Researcher: A histidine on a strand, near hydrophobic loop residues and an acidic helix, marks this site on the PTS EIIA type-2 domain-containing protein of Ligilactobacillus acidipiscis.

The target is: MCKKAALLQMYTKIGDGRMRELLQKKYIYLDVDLHTREEVFHFISKESFKLGLAENQVAVGRSLAEREEQSSTGVLDGIAIPHAISADIKVPAILFIRAKEGVTDWQTIDNSQVKQVITMLVPKDGEQEHLETLADLSGELVDEEQRKKLAACLSVDEVYDFLNQNDNSR

The starting antibody Fv is: VH: EVQLVESGAEVKKPGSSVKVSCKASGYLFGMALMHWVRQAPGQGLEWMGGIKHFFEADYYAQKFQGRVTITADESTSTAYMELSSLRSEDTAVYYCARDGYKNTRIIAVWGQGTTVTVSS VL: QSALTQPASVSGSLGQSVTISCTGTSSDIGGFGYLSWYQQHPGKAPNLMIYETNRASGVSNRFSGSKSGNTASLTISGLQAEDEADYYCSSAASLSNIVFGGGTKLTVL

Folding the sequences together gives this model.
Amino acid sequence: MCKKAALLQMYTKIGDGRMRELLQKKYIYLDVDLHTREEVFHFISKESFKLGLAENQVAVGRSLAEREEQSSTGVLDGIAIPHAISADIKVPAILFIRAKEGVTDWQTIDNSQVKQVITMLVPKDGEQEHLETLADLSGELVDEEQRKKLAACLSVDEVYDFLNQNDNSR
Amino acid sequence: EVQLVESGAEVKKPGSSVKVSCKASGYLFGMALMHWVRQAPGQGLEWMGGIKHFFEADYYAQKFQGRVTITADESTSTAYMELSSLRSEDTAVYYCARDGYKNTRIIAVWGQGTTVTVSS
Amino acid sequence: QSALTQPASVSGSLGQSVTISCTGTSSDIGGFGYLSWYQQHPGKAPNLMIYETNRASGVSNRFSGSKSGNTASLTISGLQAEDEADYYCSSAASLSNIVFGGGTKLTVL
């Protein structure tokens, strides 16, 4: 039982030293009518601003696009893990988006159609811990069994519990 | 099967640099943490740093900060460790090694090691 | 915070048991990372043997790990000639700081 790793996934220092969960139920969007990668990036940018996670919607969108130009953030089994690093991102967070019918133009290693989008929003004010913590959270998805479990989650509550690994449910 | 294959042995002069490569196969390169660990002759293991390239996360042991650069090339599934301003004390075997999938800091798979000899 | 301390050497006779200790601080042993043990034969890369109290895949049940306070222990029962090797403990003091013990040479008599 690795409670230490799950505990680290739950905690991130935010500004004034308070701890905050990286994922909240309001960051989870199921069955969204999105068809292209550009539509997904626009949705992420808009929602990150609306939720108060970022102060500049355009900067978030630009950062997502710049990362994607290096190489595709599509992984496999219909999963993509796009990430934005920007000075205009003030709150480190994960947004989960499930496209209703899938995204047609997001390259993956196995040529699967992206349907599950796990977005990482990273403040550039440069706490390496934020980036490392968010990167470690998604490390669970390297495991095929975990990807199958995520795909089987049908409600916001199920996705929330899965991504938080229910670290206090001993 | 996960495999890590490192570049061949190097003989270097003091003051120069060395760049060791580690070609990975059998797993999602870049999504798992790749460590670099060295071992001087007759000495113990010493962690140098690591990279989780897909997430643009890298870190270095304080002792090596400023002299070591760890990078990766996703297109070739290859990690690199470059150590500059070499001294005789840098003579060692250099290992690349992959962390467990759950980022538990368990070093599950090791490369065969690259011998770097620093001499006049 | 501090290095993990291991005895420089231990020895045991064929068929007997030996225990190798690894002592650190509470942040080293009771910290956020796993405490793990590696075996290294001469000229070879290290091999993962134990993480916390679990054996890595393919490792004989003659190897076991335990922790008490700030000390972890690797116990090898039924010693065999091939157990003669160097043994290292390791812990993560933080997500980005991995520490190895100094290593213990096991001699099988």

Modeller: Every structure, and every gain or loss in binding, is a computational estimate rather than a measurement. Numbering is sequential along each chain. H: and L: mark the binder's heavy and light chains; target residues have no prefix.

Researcher: H:Leu28 rests on Val75, Leu76 and Val142, and H:Phe55 on Ile81, Met120 and Ala135. Could valine and tyrosine in their respective places boost binding?

Modeller: No, they likely reduce it. No reliable pose emerges, and neither substitution can be blamed alone.

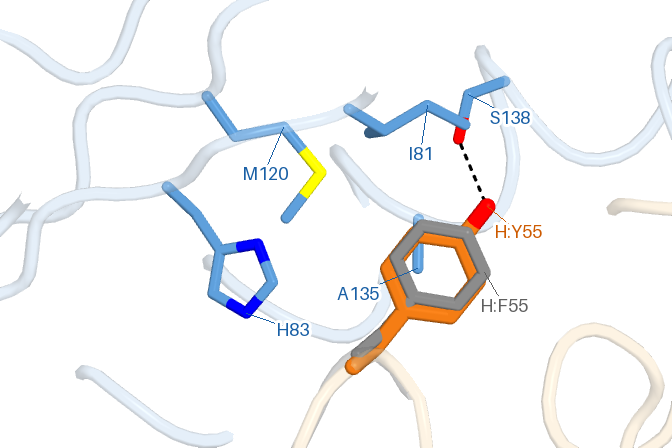
Tyrosine in place of H:Phe55 near Ile81, Met120 and Ala135, with the old side chain gray, the new orange and target residues blue. Throughout, dashed lines are the polar contacts of just the one model drawn; the text counts only contacts that most of the models share.

Researcher: H:Met31 touches Val75 and Ile81, and H:Tyr101 touches Val142. H:Phe54 lies against Thr73, Val75, Ile81 and His83, with backbone hydrogen bonds to Arg67 and His83. Would histidine in place of H:Met31, tryptophan in place of H:Phe54 and alanine in place of H:Tyr101 be a step backward?

Modeller: Yes, predicted binding worsens. The placement is uncertain, though tryptophan may crowd the phenylalanine's niche.

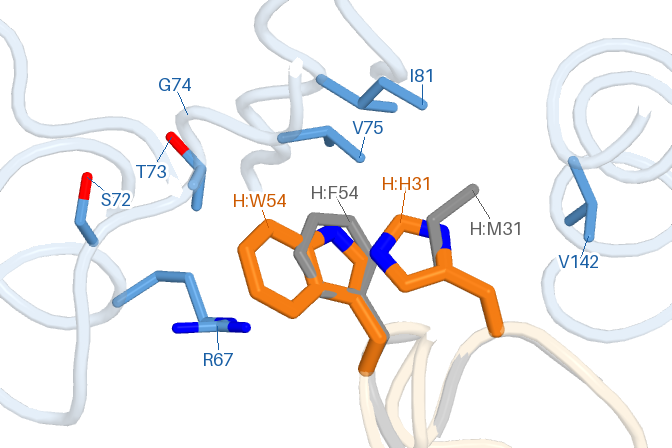
Tryptophan at H:54 and histidine at H:31, with Arg67, Thr73, Val75 and Ile81.

Researcher: H:Glu56 hydrogen-bonds to Gln70. True or false: glycine in its place would favor binding.

Modeller: True, as modelled, and this becomes the parent sequence. The pose shifts and glycine grazes Leu131. Its flexibility may let the loop settle better.

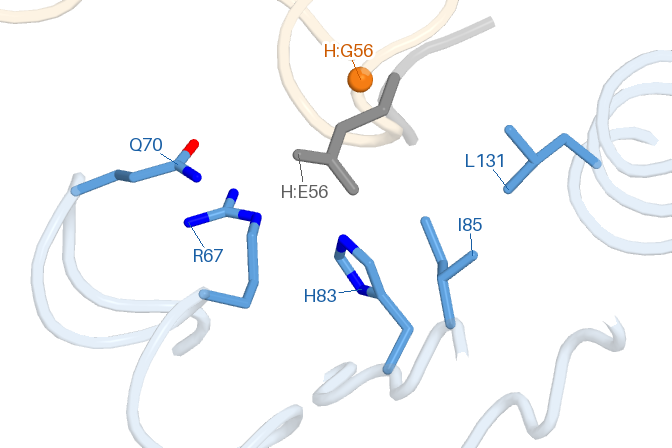
Glycine in place of H:Glu56, with Gln70 and Leu131.

Researcher: H:Phe54 keeps its niche, H:Tyr59 now meets Gln128, and L:Leu95 meets Glu132. Do glutamate, serine and lysine in their respective places do anything to binding?

Modeller: Yes, they weaken predicted binding greatly, leaving no dependable pose. Burying a charge in the phenylalanine's niche is one plausible cost.

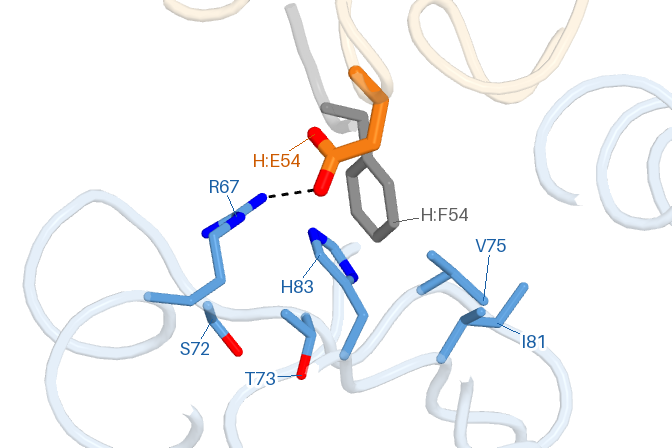
Glutamate in place of H:Phe54, with Val75, Ile81 and His83.

Researcher: H:Met31 touches Val75 and Val142; H:Lys102 forms salt bridges with Glu140 and Asp167. Tell me whether tryptophan and phenylalanine, respectively, leave binding better or worse.

Modeller: Far worse, by prediction. Two bulky rings may not fit, but no trustworthy structure shows why.

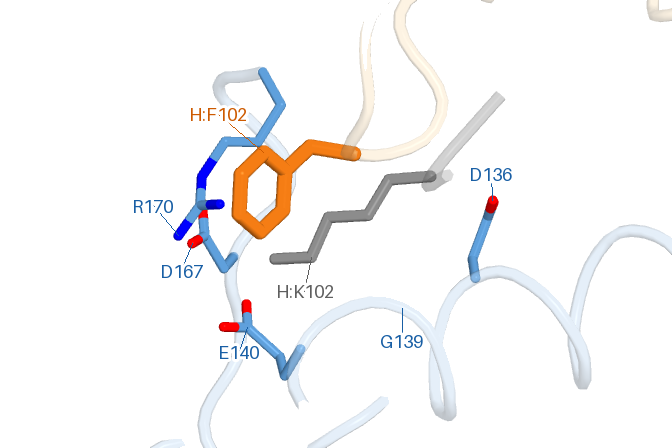
Phenylalanine in place of H:Lys102, with Glu140 and Asp167.

Researcher: Could threonine in place of both that salt-bridging H:Lys102 and L:Ile98, which has no steady target contact, boost binding?

Modeller: Yes, predicted binding rises, and both carry forward. In a shifted pose, H:Thr102 lies against Gly139 and Glu140, H:Tyr101 reaches Gly139, and H:Phe55 trades Met120 for Leu134. A shorter side chain may fit the helix more closely, though neither substitution is isolated.

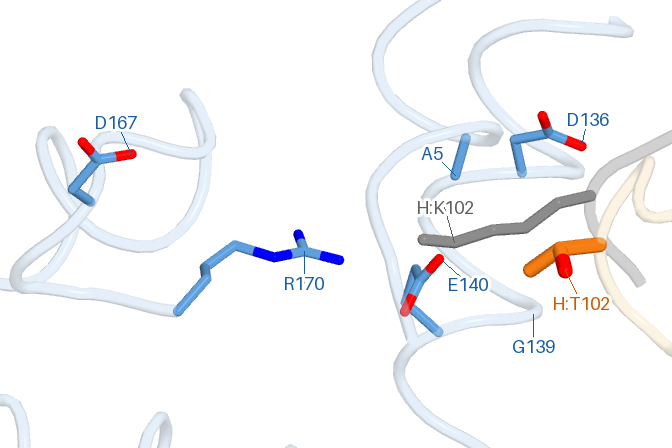
Threonine in place of H:Lys102, with Gly139 and Glu140.

Researcher: The backbone of H:Asn103 hydrogen-bonds to Asp136; L:Gly31 has no lasting contact. Would proline and aspartate in their respective places be a step backward?

Modeller: Yes, a large one in the predictions. Proline loses contact, the aspartate brushes Lys4, and the binder shifts, giving up those Leu134 and Gly139 contacts.

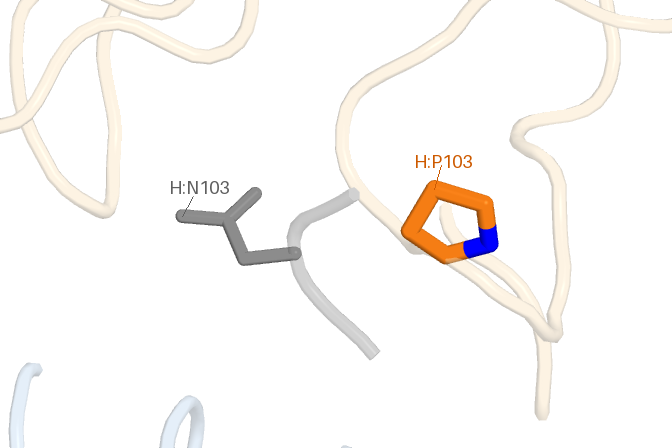
Proline in place of H:Asn103.

Researcher: True or false: proline alone in place of H:Asn103, the partner of Asp136, would favor binding.

Modeller: False; computed binding falls sharply. The pose moves, and although H:Arg105 gains a salt bridge to Asp136, H:Phe55 loses Leu134 and H:Thr102 loses Gly139. Proline has no backbone NH to donate, which probably matters in this parent sequence.

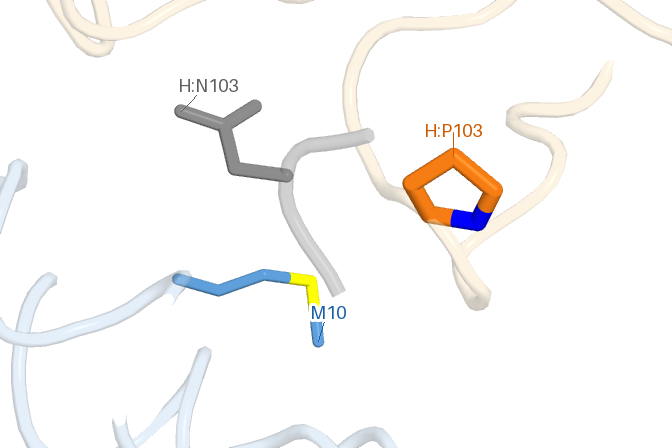
Proline in place of H:Asn103, with Met10.

Researcher: Does that proline do anything when paired with valine in place of L:Ile29, which lacks steady target contact?

Modeller: Yes, expected binding is much weaker than the parent's, with no settled pose. Valine apparently fails to compensate.

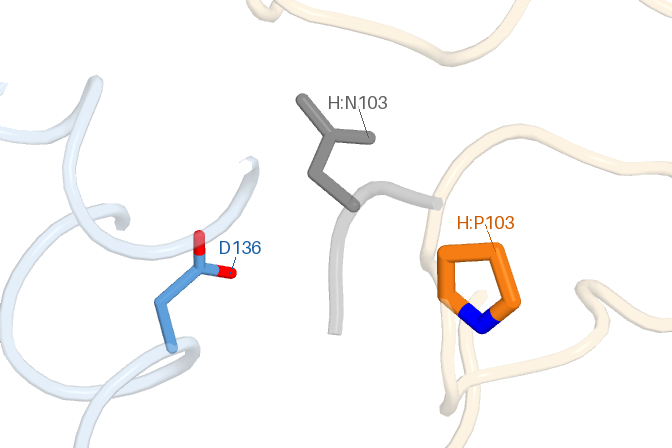
Proline in place of H:Asn103, with Asp136.

Researcher: H:Asp99 makes no consistent target contact. Tell me whether asparagine in its place leaves binding better or worse.

Modeller: Much worse, as computed, and the pose is unresolved. Target contacts don't explain it; the carboxylate may support its own loop's shape.

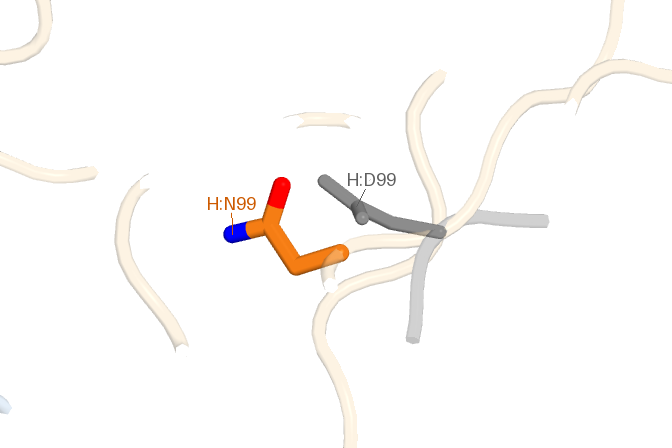
Asparagine in place of H:Asp99.

Researcher: H:Lys52 grazes Ala135 and Asp136, H:Gly100 has no steady contact, and H:Asn103 still bonds to Asp136. Could leucine, arginine and proline in their respective places boost binding?

Modeller: Yes, modelled binding improves, and all three join the parent sequence. Leucine rests on Glu132 and Ala135, arginine finds no stable partner, and proline brushes Asp136. The shifted pose brings H:Tyr27 onto Ile109, and H:Phe55 and H:Ala57 onto Leu131, while H:Tyr59 stops packing against Glu132. Leucine, arginine or both seem to make proline acceptable, perhaps because H:Thr102 and H:Thr104 hydrogen-bond to Asp136 in this arrangement.

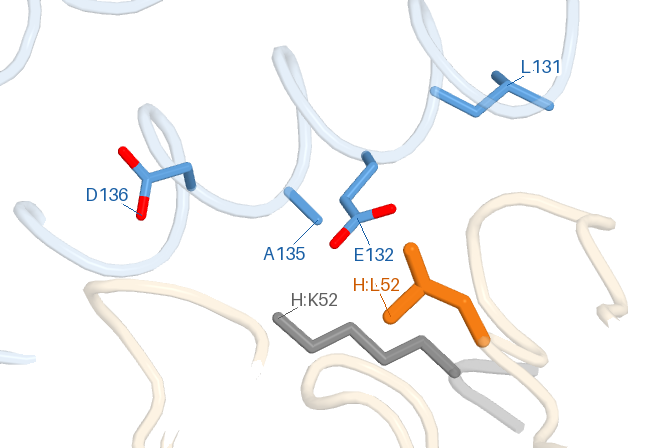
Leucine in place of H:Lys52, with Glu132, Ala135 and Asp136.

Researcher: H:Phe54 remains beside His83, H:Phe55 covers Leu131, Leu134 and Ala135, and L:Tyr34 skims Ala5 and Asn168. Would glutamate, tyrosine and phenylalanine, respectively, be a step backward?

Modeller: Yes, predicted binding worsens severely, with no credible pose. Both heavy-chain substitutions appear in earlier losing variants, suggesting these largely nonpolar surfaces resist added polarity.

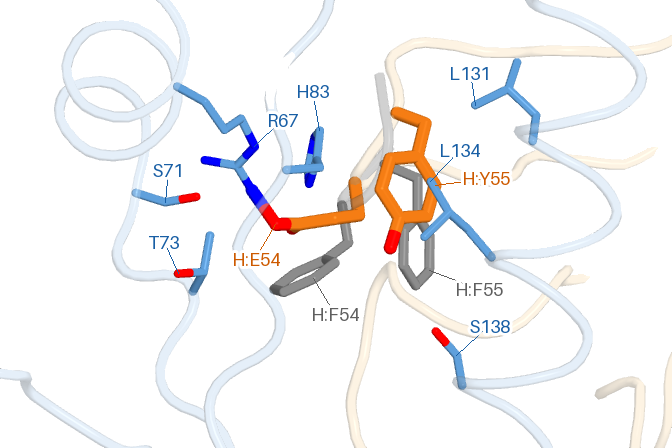
Glutamate at H:54 and tyrosine at H:55, with His83, Leu131 and Leu134.

Researcher: H:Tyr59 hydrogen-bonds to Glu132 and the Gln128 backbone, H:Pro103 brushes Asp136, and L:Leu95 touches Glu129. True or false: phenylalanine, alanine and threonine in their respective places would favor binding.

Modeller: False; they are predicted to disfavor it strongly. Alanine restores the backbone bond to Asp136 and threonine keeps Glu129, but phenylalanine merely rests on Glu132. As the pose shifts, H:Tyr27 loses Ile109, H:Leu28 loses Val142 and H:Leu52 loses Glu132. The missing tyrosine hydroxyl may contribute.

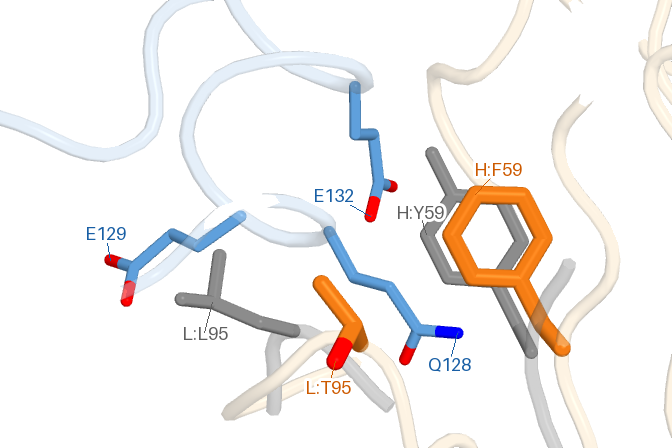
Phenylalanine at H:59 and threonine at L:95, with Gln128, Glu129 and Glu132.

Researcher: H:Thr104 packs against and hydrogen-bonds to Glu132 and Asp136. Does asparagine there, with glutamine in place of the lightly touching H:Pro103, do anything to binding?

Modeller: Yes, it weakens computed binding. Asparagine keeps only a bond to Asp136, and glutamine has no steady partner. H:Ala57 leaves Leu131, and the bonds from H:Tyr59 to Gln128 and H:Thr102 to Asp136 disappear. Threonine's hydroxyl and methyl may suit this spot better.

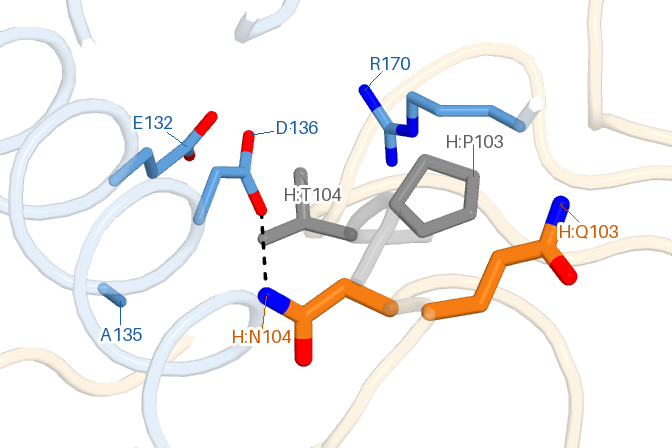
Asparagine at H:104 and glutamine at H:103, with Glu132 and Asp136.

Researcher: H:Leu33 and H:Arg100 lack steady target contacts, and L:Phe32 skims Leu8. Tell me whether glutamine, glutamate and leucine, respectively, leave binding better or worse.

Modeller: Worse, by prediction. L:Leu32 makes no lasting contact. The shifted binder gains contacts with Ser138, His83 and Gln128, but H:Met31 loses Val75, and H:Leu52 loses Glu132 and Ala135. Added negative charge may suit the acidic helix poorly.

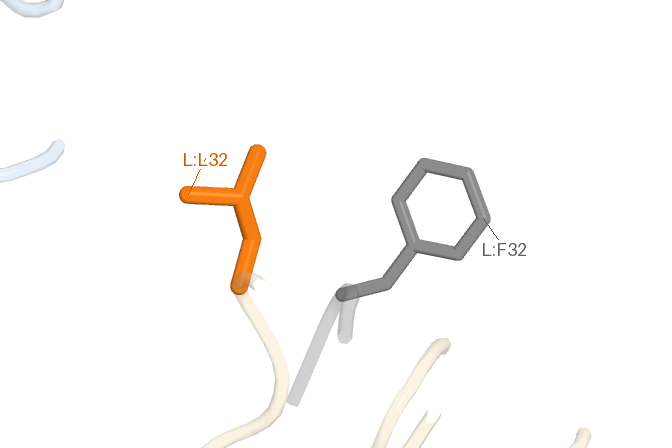
Leucine in place of L:Phe32.

Researcher: Which design is best overall?

Modeller: The one carrying H:Leu52, H:Gly56, H:Arg100, H:Thr102, H:Pro103 and L:Thr98. It has a confidently modelled interface and far better predicted binding than the start: VH: EVQLVESGAEVKKPGSSVKVSCKASGYLFGMALMHWVRQAPGQGLEWMGGILHFFGADYYAQKFQGRVTITADESTSTAYMELSSLRSEDTAVYYCARDRYTPTRIIAVWGQGTTVTVSS VL: QSALTQPASVSGSLGQSVTISCTGTSSDIGGFGYLSWYQQHPGKAPNLMIYETNRASGVSNRFSGSKSGNTASLTISGLQAEDEADYYCSSAASLSNTVFGGGTKLTVL

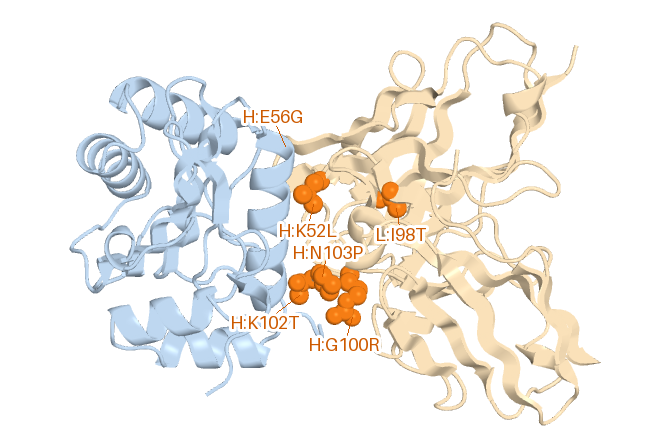
The final complex, with the target pale blue, the binder pale orange and side chains differing from the start as orange spheres.

Researcher: What does this target want from a binder?

Modeller: The predictions favor phenylalanine at H:54 beside His83 and at H:55 against Leu131 and Leu134, with hydrophobic H:27, H:28 and H:31 around Val75 and Leu76. Along the acidic helix, they favor leucine at H:52, tyrosines at H:59 and H:101, and compact, hydrogen-bonding threonines at H:102 and H:104. Most of this rests on combined substitutions; glycine at H:56 and aspartate at H:99 have individual support. The predictions argue against charge or extra bulk at H:54, tyrosine at H:55, large rings at H:31 and H:102, and proline at H:103 without its accompanying substitutions at H:52 and H:100.